Side-chain swaps in a nanobody designed against a Thiolapillus brandeum SET domain-containing protein

The target was a SET domain-containing protein from Thiolapillus brandeum, modelled with this sequence: MHMDCMNPIFLTRDLAYRLDVRQSGIHGRGVFARQDFQTGDYIGTYWGTKAREVTPYTLHVQNEDGTLFLIEGRNLLRYINHSDDPNAEFDGIHLIARRCIVAGEEITFDYSAGEGISFTH

The starting binder was a nanobody (VHH) of 116 residues: EVKLVESGGGLVQPGGSLRLSCAASGSTFDLFLMGWYRQTPGKQRDLVADILNNGLTEYGDSVKGRFTISRDNTKNTVYLQMNSLKPEDTAVYYCYGFLDDSPPYWGQGTQVTVSS

Predicted structure:
């Protein structure tokens, strides 16, 4: 994957070309694809401020040294829902398609998956 | 720079109604999210309701069924209709909004007091 060759897409106005926030069948608001994504495609970057408190929009990030910090999400990816059978996953703070996603499909990830990154409940 | 100006607060009896308004001035664009938080002295601000620029709403559990949020994008204004008010709704109500990863905009607050 060539994530290091791409500029991150993290501003809501830029993400909104490829993603939409709608009412979810899973829980509350959800993030939906506006376009098709292929397995391994970069979707967008979770972005926000370092947090001291856990909220519904807090992403736990594990550094390479095993230390943990919290990000309070400030872009539309803050609305991504959890699924036990997700179609996306985080590589650090970057969201990647885990399988093909068609336009109109809700994008989800598994809080127990990945290398130390999960949403809080 | 965007400024948020609240209006419509006041004193009301239990069971009464109020309508809050919040106008975004200095803006030539729709905010992605507009909404309301409320705060009582010594406590953190709690979400009351918010609404996305596509019309999708969310409500805090304590106000569901009693409060209705709406927005008029042509006036850059968000409204909060508060029905069946209870003494526990007494608080300062703050208008809130953001466009992207920039800091959120906050209004100055408007007092709502529900008392016999």
């Amino acid at each position: 994957m060539h994530m290091d060759c791409m500029n991150p897409i993290f501003l809501t106005r830029d993400l909104a070309y490829r993603l939409d926030v709608r009412q979810s069948g899973i829980h509350g608001r959800g993030v939906f694809a506006r376009q098709d994504f292929q397995t391994g495609d970069y979707i967008g970057t979770y972005w926000g401020t370092k947090a001291r408190e856990v909220t519904p929009y807090t992403l736990h990030v594990q550094n390479e040294d095993g230390t943990l910090f919290l990000i309070e999400g400030r872009n539309l990816l803050r609305y991504i829902n959890h699924s036990d059978d997700p179609n996306a996953e985080f590589d650090g703070i970057h969201l990647i398609a885990r399988r093909c996603i068609v336009a109109g499909e809700e994008i989800t990830f598994d809080y127990s998956a990945g290398e130390g990154i999960s949403f809080t409940h | 720079e965007v400024k948020l100006v609240e209006s419509g607060g006041g004193l009301v009896q239990p069971g009464g109604s109020l309508r809050l308004s919040c106008a975004a001035s200095g803006s030539t664009f729709d905010l992605f999210l507009m909404g309301w938080y409320r705060q009582t002295p010594g406590k953190q601000r709690d979400l009351v309701a918010d609404i996305l620029n596509n019309g999708l709403t969310e409500y805090g559990d304590s106000v569901k069924g009693r409060f209705t949020i709406s927005r008029d994008n042509t006036k850059n204004t968000v409204y909060l209709q508060m029905n069946s008010l209870k003494p526990e709704d007494t608080a300062v109500y703050y208008c809130y909004g953001f466009l992207d990863d920039s800091p959120p905009y906050w209004g100055q607050g408007t007092q709502v007091t529900v008392s016999s």

Residues are numbered sequentially along each chain, not by an antibody scheme. Structures and outcomes alike came from computation, and no assay decided any result.

The site had two neighbouring parts. One, around the target's strand residues V21, R22, Q23 and R29, met the binder's CDR2 loop: L52 and L56 lay against it, N54 hydrogen-bonded to its backbone, and D50 and E58 formed salt bridges with target R29. The other consisted of helices and loops. There F32 of the binder's CDR1 rested on target T12, L76 and Y79, while D100, D101 and P104 of CDR3 touched target L11, W47 and R74, respectively. Each mutant was made from, and compared with, the working design, meaning the best design up to that point.

1. The interaction made by the D100Y mutant was predicted to lose strength against the starting design. In CDR3, D100 had lain against target L11 and formed a salt bridge with target R13. The mutant could not be placed with confidence, so its contacts were unknown, but a bulky, neutral ring could not have supplied that charge pair. The aspartate was retained.

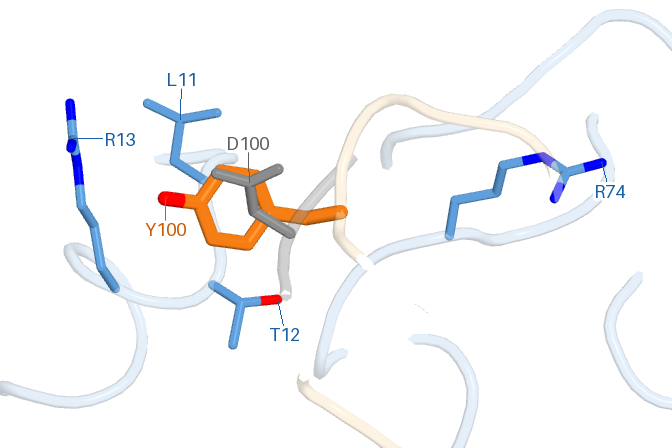
The D100Y swap, with the old side chain in gray, the new one in orange, and target L11, T12, R13 and R74 in blue. The close-ups each come from a single predicted structure, whose polar contacts are dashed; the text goes by what most predictions agree on, which may be fewer bonds.

2. Engineered into the starting design, F98L preserved predicted binding to the target. Both phenylalanine and leucine at this CDR3 position only grazed target R74 and R78, which may explain why exchanging one hydrophobic group for another mattered little. The swap was not carried forward.

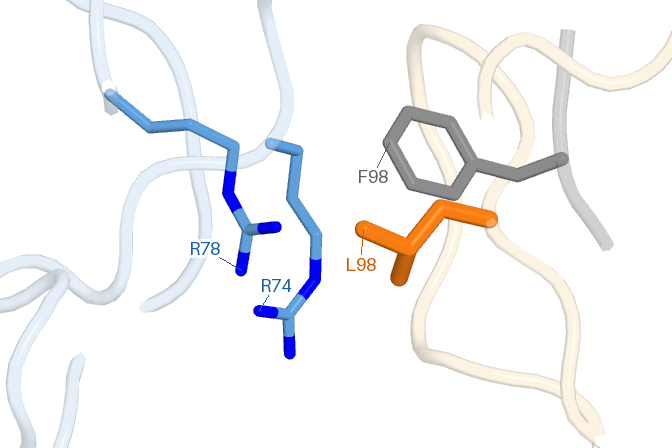
The F98L swap beside target R74 and R78.

3. The computed effect of L33W on binding was detrimental. L33, in CDR1, had made only marginal contact with target R29 and Y79, and the mutant had no reliable pose. The much larger indole may have lacked room between the two parts of the site. Leucine stayed.

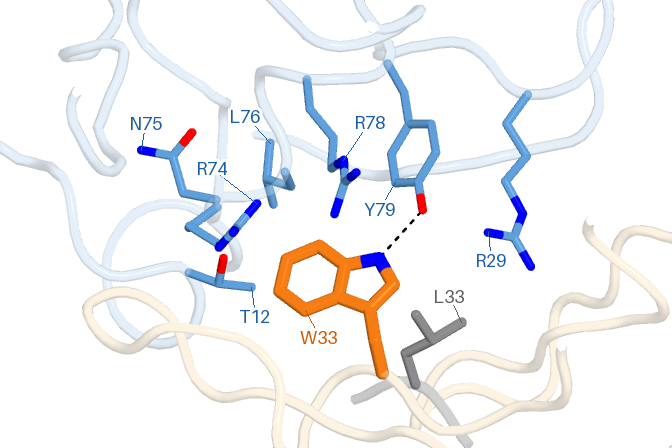
The L33W swap with target residues including R29, L76 and Y79.

4. The N53S mutant made a modelled interaction that gained strength over the starting design. Neither asparagine nor serine at this CDR2 position touched the target consistently, so direct contacts did not explain the gain. An effect on the shape of the loop between binder L52 and N54 was one possibility. This mutant became the working design.

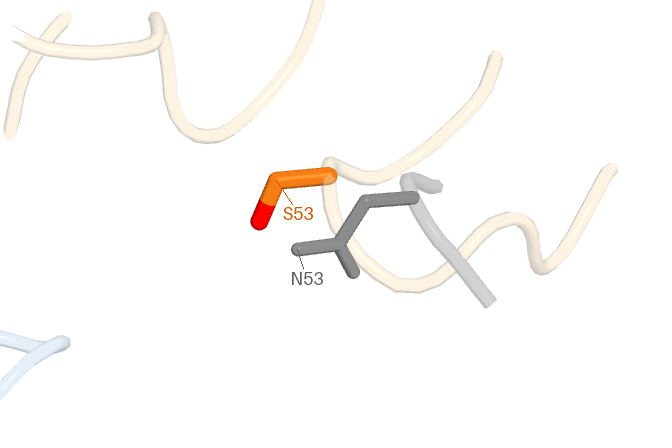
The N53S swap, with no target residue near enough to be drawn.

5. Introduced into the new working design, L56F greatly loosened predicted binding. In CDR2, L56 had fitted against target V21, R22 and R29, and its backbone had hydrogen-bonded to R29. No dependable pose emerged for the mutant. Because phenylalanine is also hydrophobic, the loss suggested that size and shape mattered here, and the swap was discarded.

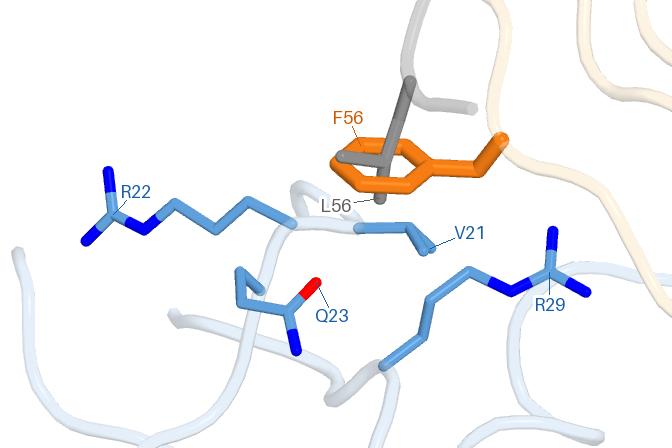
The L56F swap beside target V21, R22, Q23 and R29.

6. The effect of D100S on modelled binding was strongly detrimental. In the working design, D100 now lay against target L11 and T12 and hydrogen-bonded to both the backbone and the side chain of T12. The mutant's placement was uncertain, but serine was plausibly too short to reproduce those bonds, and it lacked the charge. D100 was kept.

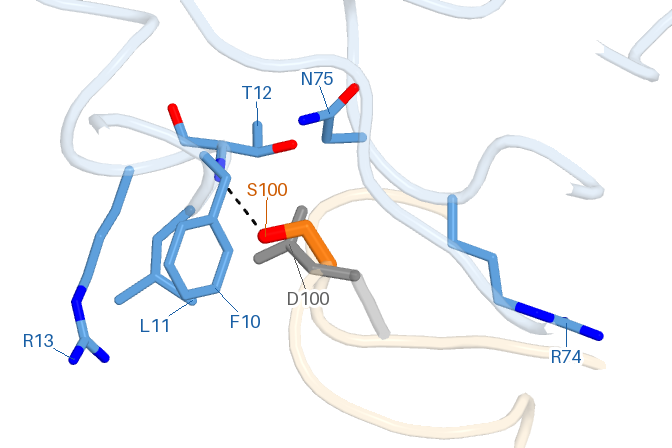
The D100S swap with target residues including L11, T12 and R13.

7. The D100N mutant was predicted to interact far more weakly than the working design. It too had no trustworthy pose. Asparagine is nearly the size of aspartate but replaces a charged oxygen with a hydrogen-bond donor, so the result implied that the bonds to target T12 favored the carboxylate itself. The swap was dropped.

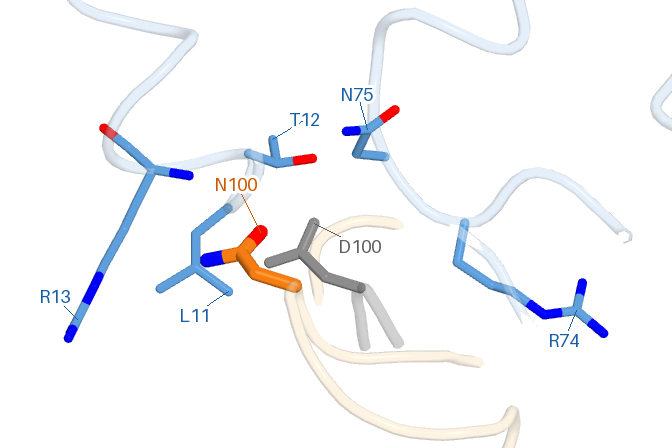
The D100N swap beside target L11, T12, R13, R74 and N75.

8. Built into the working design, F32H sharply loosened computed binding. The phenyl ring in CDR1 had nestled among target T12, N75, L76 and Y79, whereas the mutant could not be positioned reliably. Histidine is aromatic but smaller and more polar, probably a poor match for the leucine and tyrosine of this patch. Phenylalanine remained.

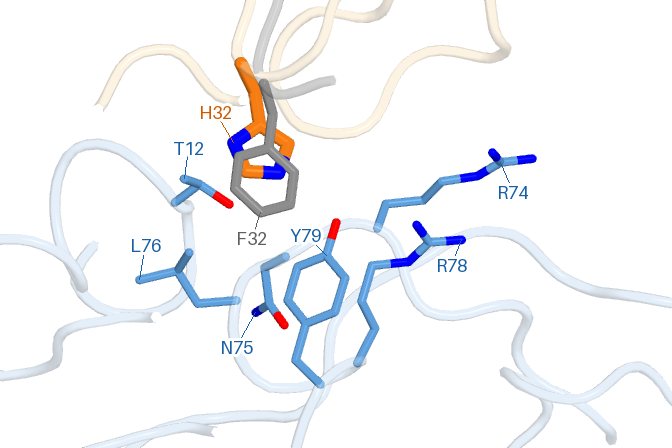
The F32H swap with target residues including T12, N75, L76 and Y79.

9. The predicted effect of L52P on binding was severely detrimental. L52 of CDR2 had touched target V21, R29 and Y79, linking the two parts of the site. With no credible pose for the mutant, the cause could only be inferred: proline shortens the hydrophobic reach, removes a backbone NH and may have distorted the loop. It was not adopted.

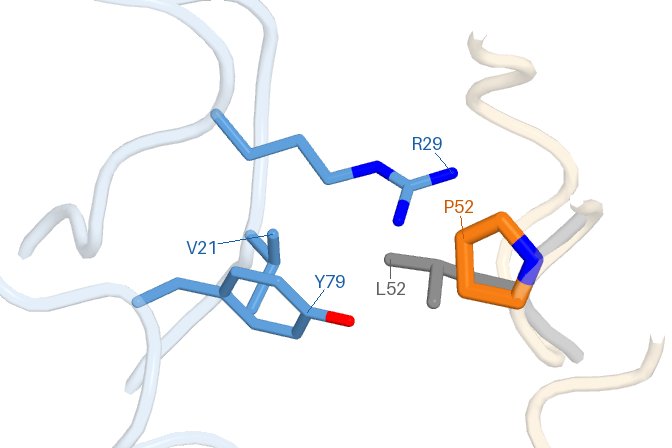
The L52P mutant laid onto the earlier design's pose, with target V21, R29 and Y79.

10. The interaction made by the F98L mutant, now in the N53S background, lost predicted strength against the working design. F98 had by this stage settled against target R74 and R78. Leucine kept both contacts, while binder L56 gained contact with target Q23 and binder D101 lost contact with target W47. The ring may have mattered more once it sat closer to the arginines, so a previously neutral swap now carried a cost. F98 stayed.

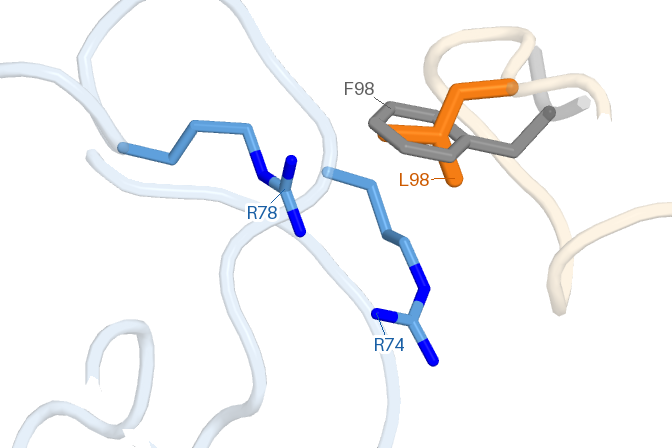
The F98L swap with target R74 and R78.

11. Placed in the working design, L56K greatly loosened modelled binding. The mutant gave no secure pose to compare with leucine's fit against target V21, R22 and R29. A positive charge beside these arginines was probably unfavorable, and together with L56F the result pointed to a compact aliphatic side chain here. Leucine was retained.

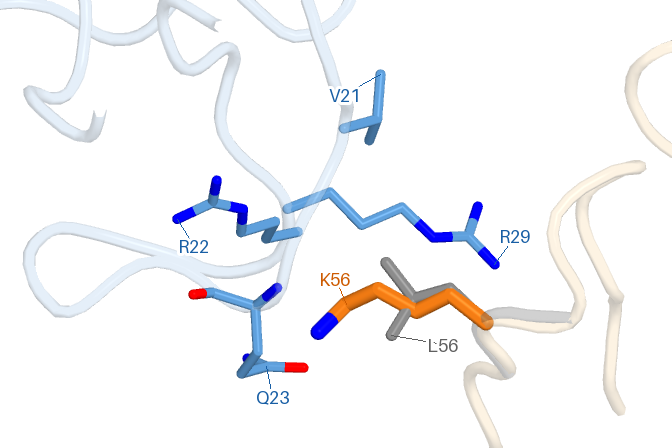
The L56K mutant laid onto the earlier design's pose, with target V21, R22, Q23 and R29.

12. The effect of F98D on computed binding was detrimental. Aspartate replaced the ring's packing against target R74 and R78 with salt bridges to both, and binder D101 again lost contact with target W47. Charge pairing apparently did not make up for the broad aromatic face, which may also have supported CDR3. The swap was set aside.

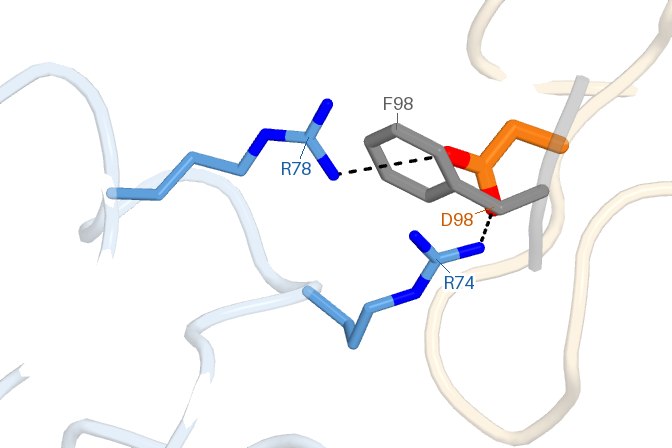
The F98D swap beside target R74 and R78.

13. The T57P mutant's predicted interaction gained strength over the working design. Threonine and proline alike only brushed target R29, but the backbone of binder D50 gained a hydrogen bond to that arginine, as seen in the starting design. Proline restricts the main chain and may have held CDR2 in a suitable shape. The working design now carried N53S/T57P.

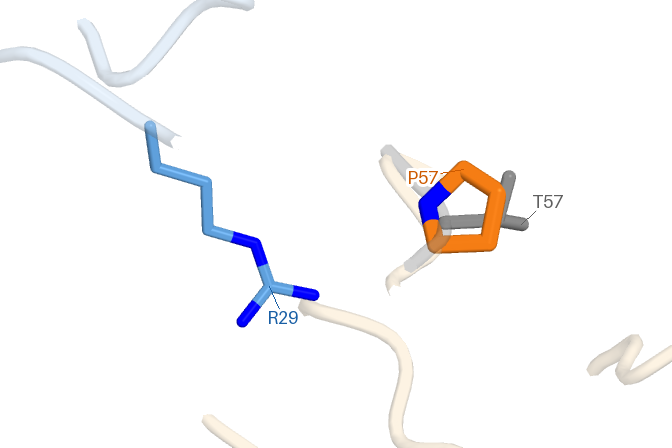
The T57P swap beside target R29.

14. Added to that design, P104E tightened modelled binding to the target. In CDR3, proline had simply rested against target R74, whereas glutamate kept the contact and added a salt bridge. Gaining a charge pair without giving up packing was the likely benefit, in contrast to F98D. The working design became N53S/T57P/P104E.

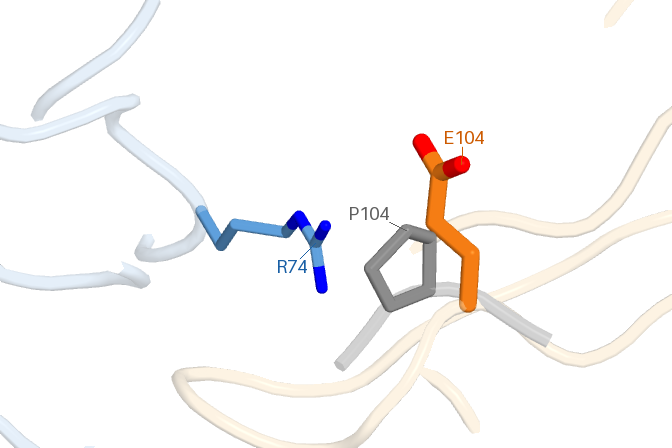
The P104E swap beside target R74.

15. The predicted effect of D100E on binding was detrimental. Besides its contacts with target L11 and T12, D100 now shared a main-chain hydrogen bond with target R74. Glutamate kept a hydrogen bond to T12 and touched target W47, but the pose shifted. Binder D30 formed a salt bridge with target R13, and binder L31 and L33 met target R13 and R74, respectively, while binder F32 lost target T12, L76 and Y79. The extra methylene seemed to displace the interface even with the charge conserved, and aspartate was kept.

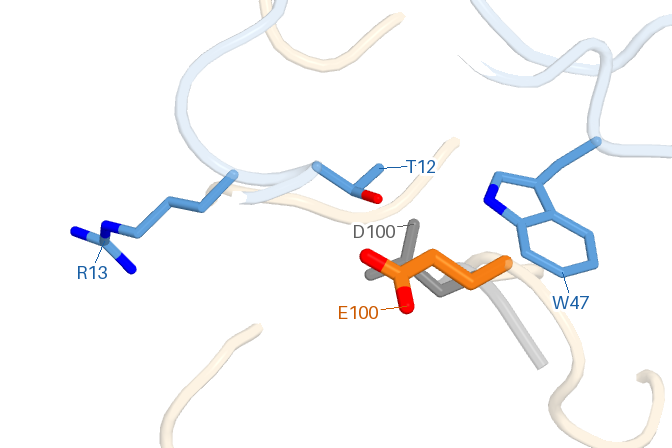
The D100E swap, with the old binder laid onto the new pose, beside target T12, R13 and W47.

16. The interaction made by the D100Y mutant, in this later background, was computed to be far weaker than that of the working design. Tyrosine touched only target L11, losing the hydrogen bonds to target T12 and R74. Binder N54 also lost its hydrogen bond to target D20, and binder D101 its contact with target G48. The ring apparently could not replace a polar anchor, and the swap was again discarded.

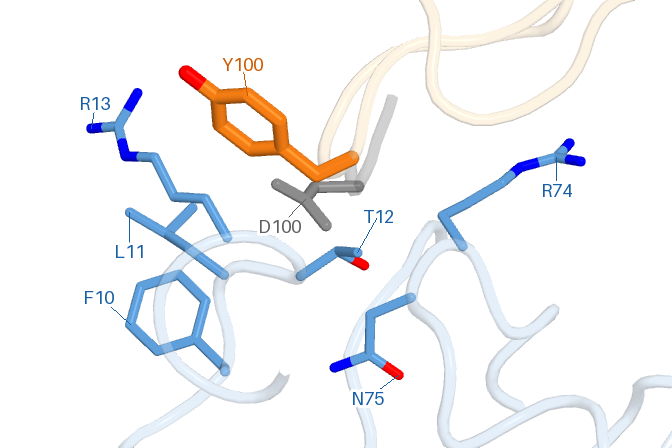
The D100Y swap with target residues including L11, T12 and R74.

17. Engineered into the working design, P103Q greatly loosened predicted binding. This CDR3 proline had only skimmed target R74, and glutamine made no lasting contact. Binder D100 gained a salt bridge with target R13 but lost its main-chain bond to target R74, and binder N54 and D101 lost their links to target D20 and G48, respectively. P103 probably served by shaping the loop, and it was retained.

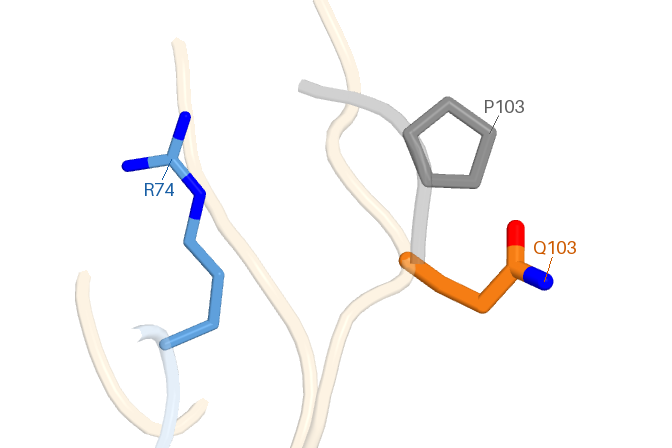
The P103Q swap beside target R74.

18. The modelled effect of D101L on binding was detrimental. In CDR3, D101 had hydrogen-bonded to target W47 and lain against W47 and G48. Leucine spread over target F10, L11, W47 and N75 and took over the main-chain bond to target R74 from binder D100, while binder N54 lost its bond to target D20. Wider packing seemingly did not repay the lost polar bonds, and D101 stayed.

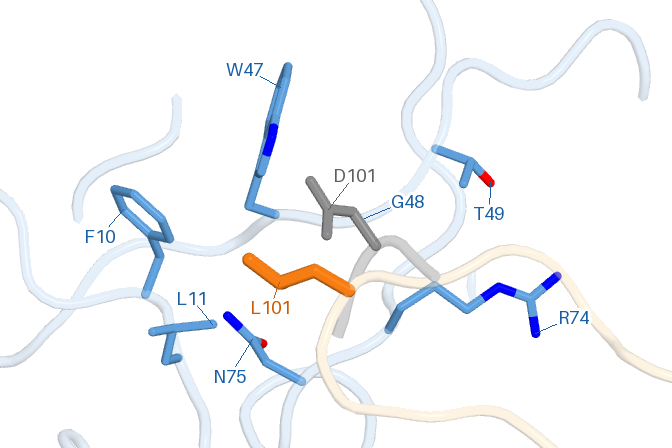
The D101L swap with target residues including F10, L11, W47, G48 and R74.

19. The F32K mutant's predicted interaction lost a great deal of strength against the working design. Phenylalanine had covered target T12, N75, L76 and Y79, and the mutant could not be placed with any certainty. As with histidine, a more polar side chain probably suited this patch poorly, and lysine also brought positive charge to an arginine-rich site. The swap was not kept.

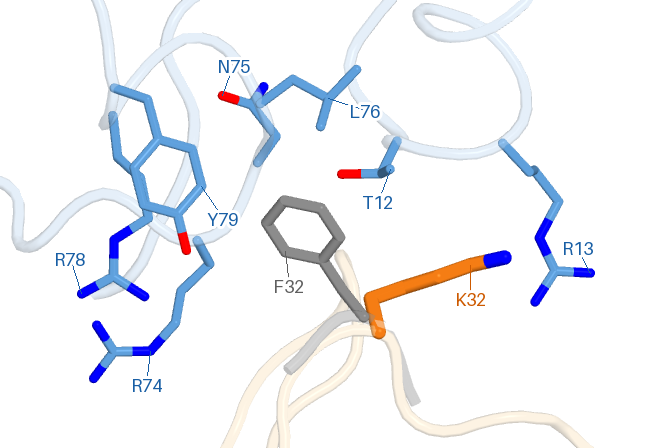
The F32K swap with target residues including T12, N75, L76 and Y79.

The best design overall carried N53S/T57P/P104E. Its interface was modelled with confidence, and it was predicted to bind far better than the start. Its sequence was: EVKLVESGGGLVQPGGSLRLSCAASGSTFDLFLMGWYRQTPGKQRDLVADILSNGLPEYGDSVKGRFTISRDNTKNTVYLQMNSLKPEDTAVYYCYGFLDDSPEYWGQGTQVTVSS

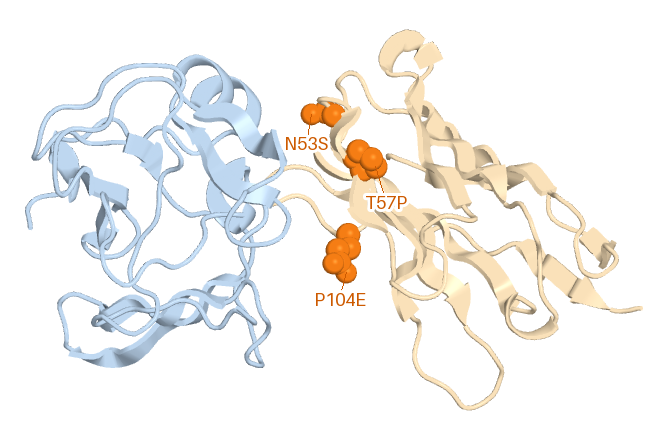
The whole final complex, with the target in pale blue, the binder in pale orange and the side chains that differ from the start as orange spheres.

On the strand side of the site, the predictions favored acids and leucines gathered around target R29: binder D50 and E58 for salt bridges, and L52 and L56 for packing, with N54 hydrogen-bonding to target D20 and V21 nearby. D50, N54 and E58 were never swapped, so their roles rested on modelled contacts alone. On the helix and loop side, the predictions favored a nonpolar ring at binder position 32 against target L76 and Y79, and phenylalanine at 98 against target R74 and R78. They also favored precisely placed acids in CDR3: aspartate at 100 for target T12, aspartate at 101 for target W47, and glutamate at 104 for target R74. Binder S53, P57 and P103 were preferred despite little or no contact, perhaps because they shaped the loops.

The predictions disfavored polar or basic side chains at binder position 32, tryptophan at 33, proline at 52, a ring or positive charge at 56, leucine at 101, and every replacement tried at 100, however conservative. Although the site was rich in arginine, a new acid improved predicted binding where it preserved packing, as at 104, and weakened it where it displaced an aromatic ring, as at 98.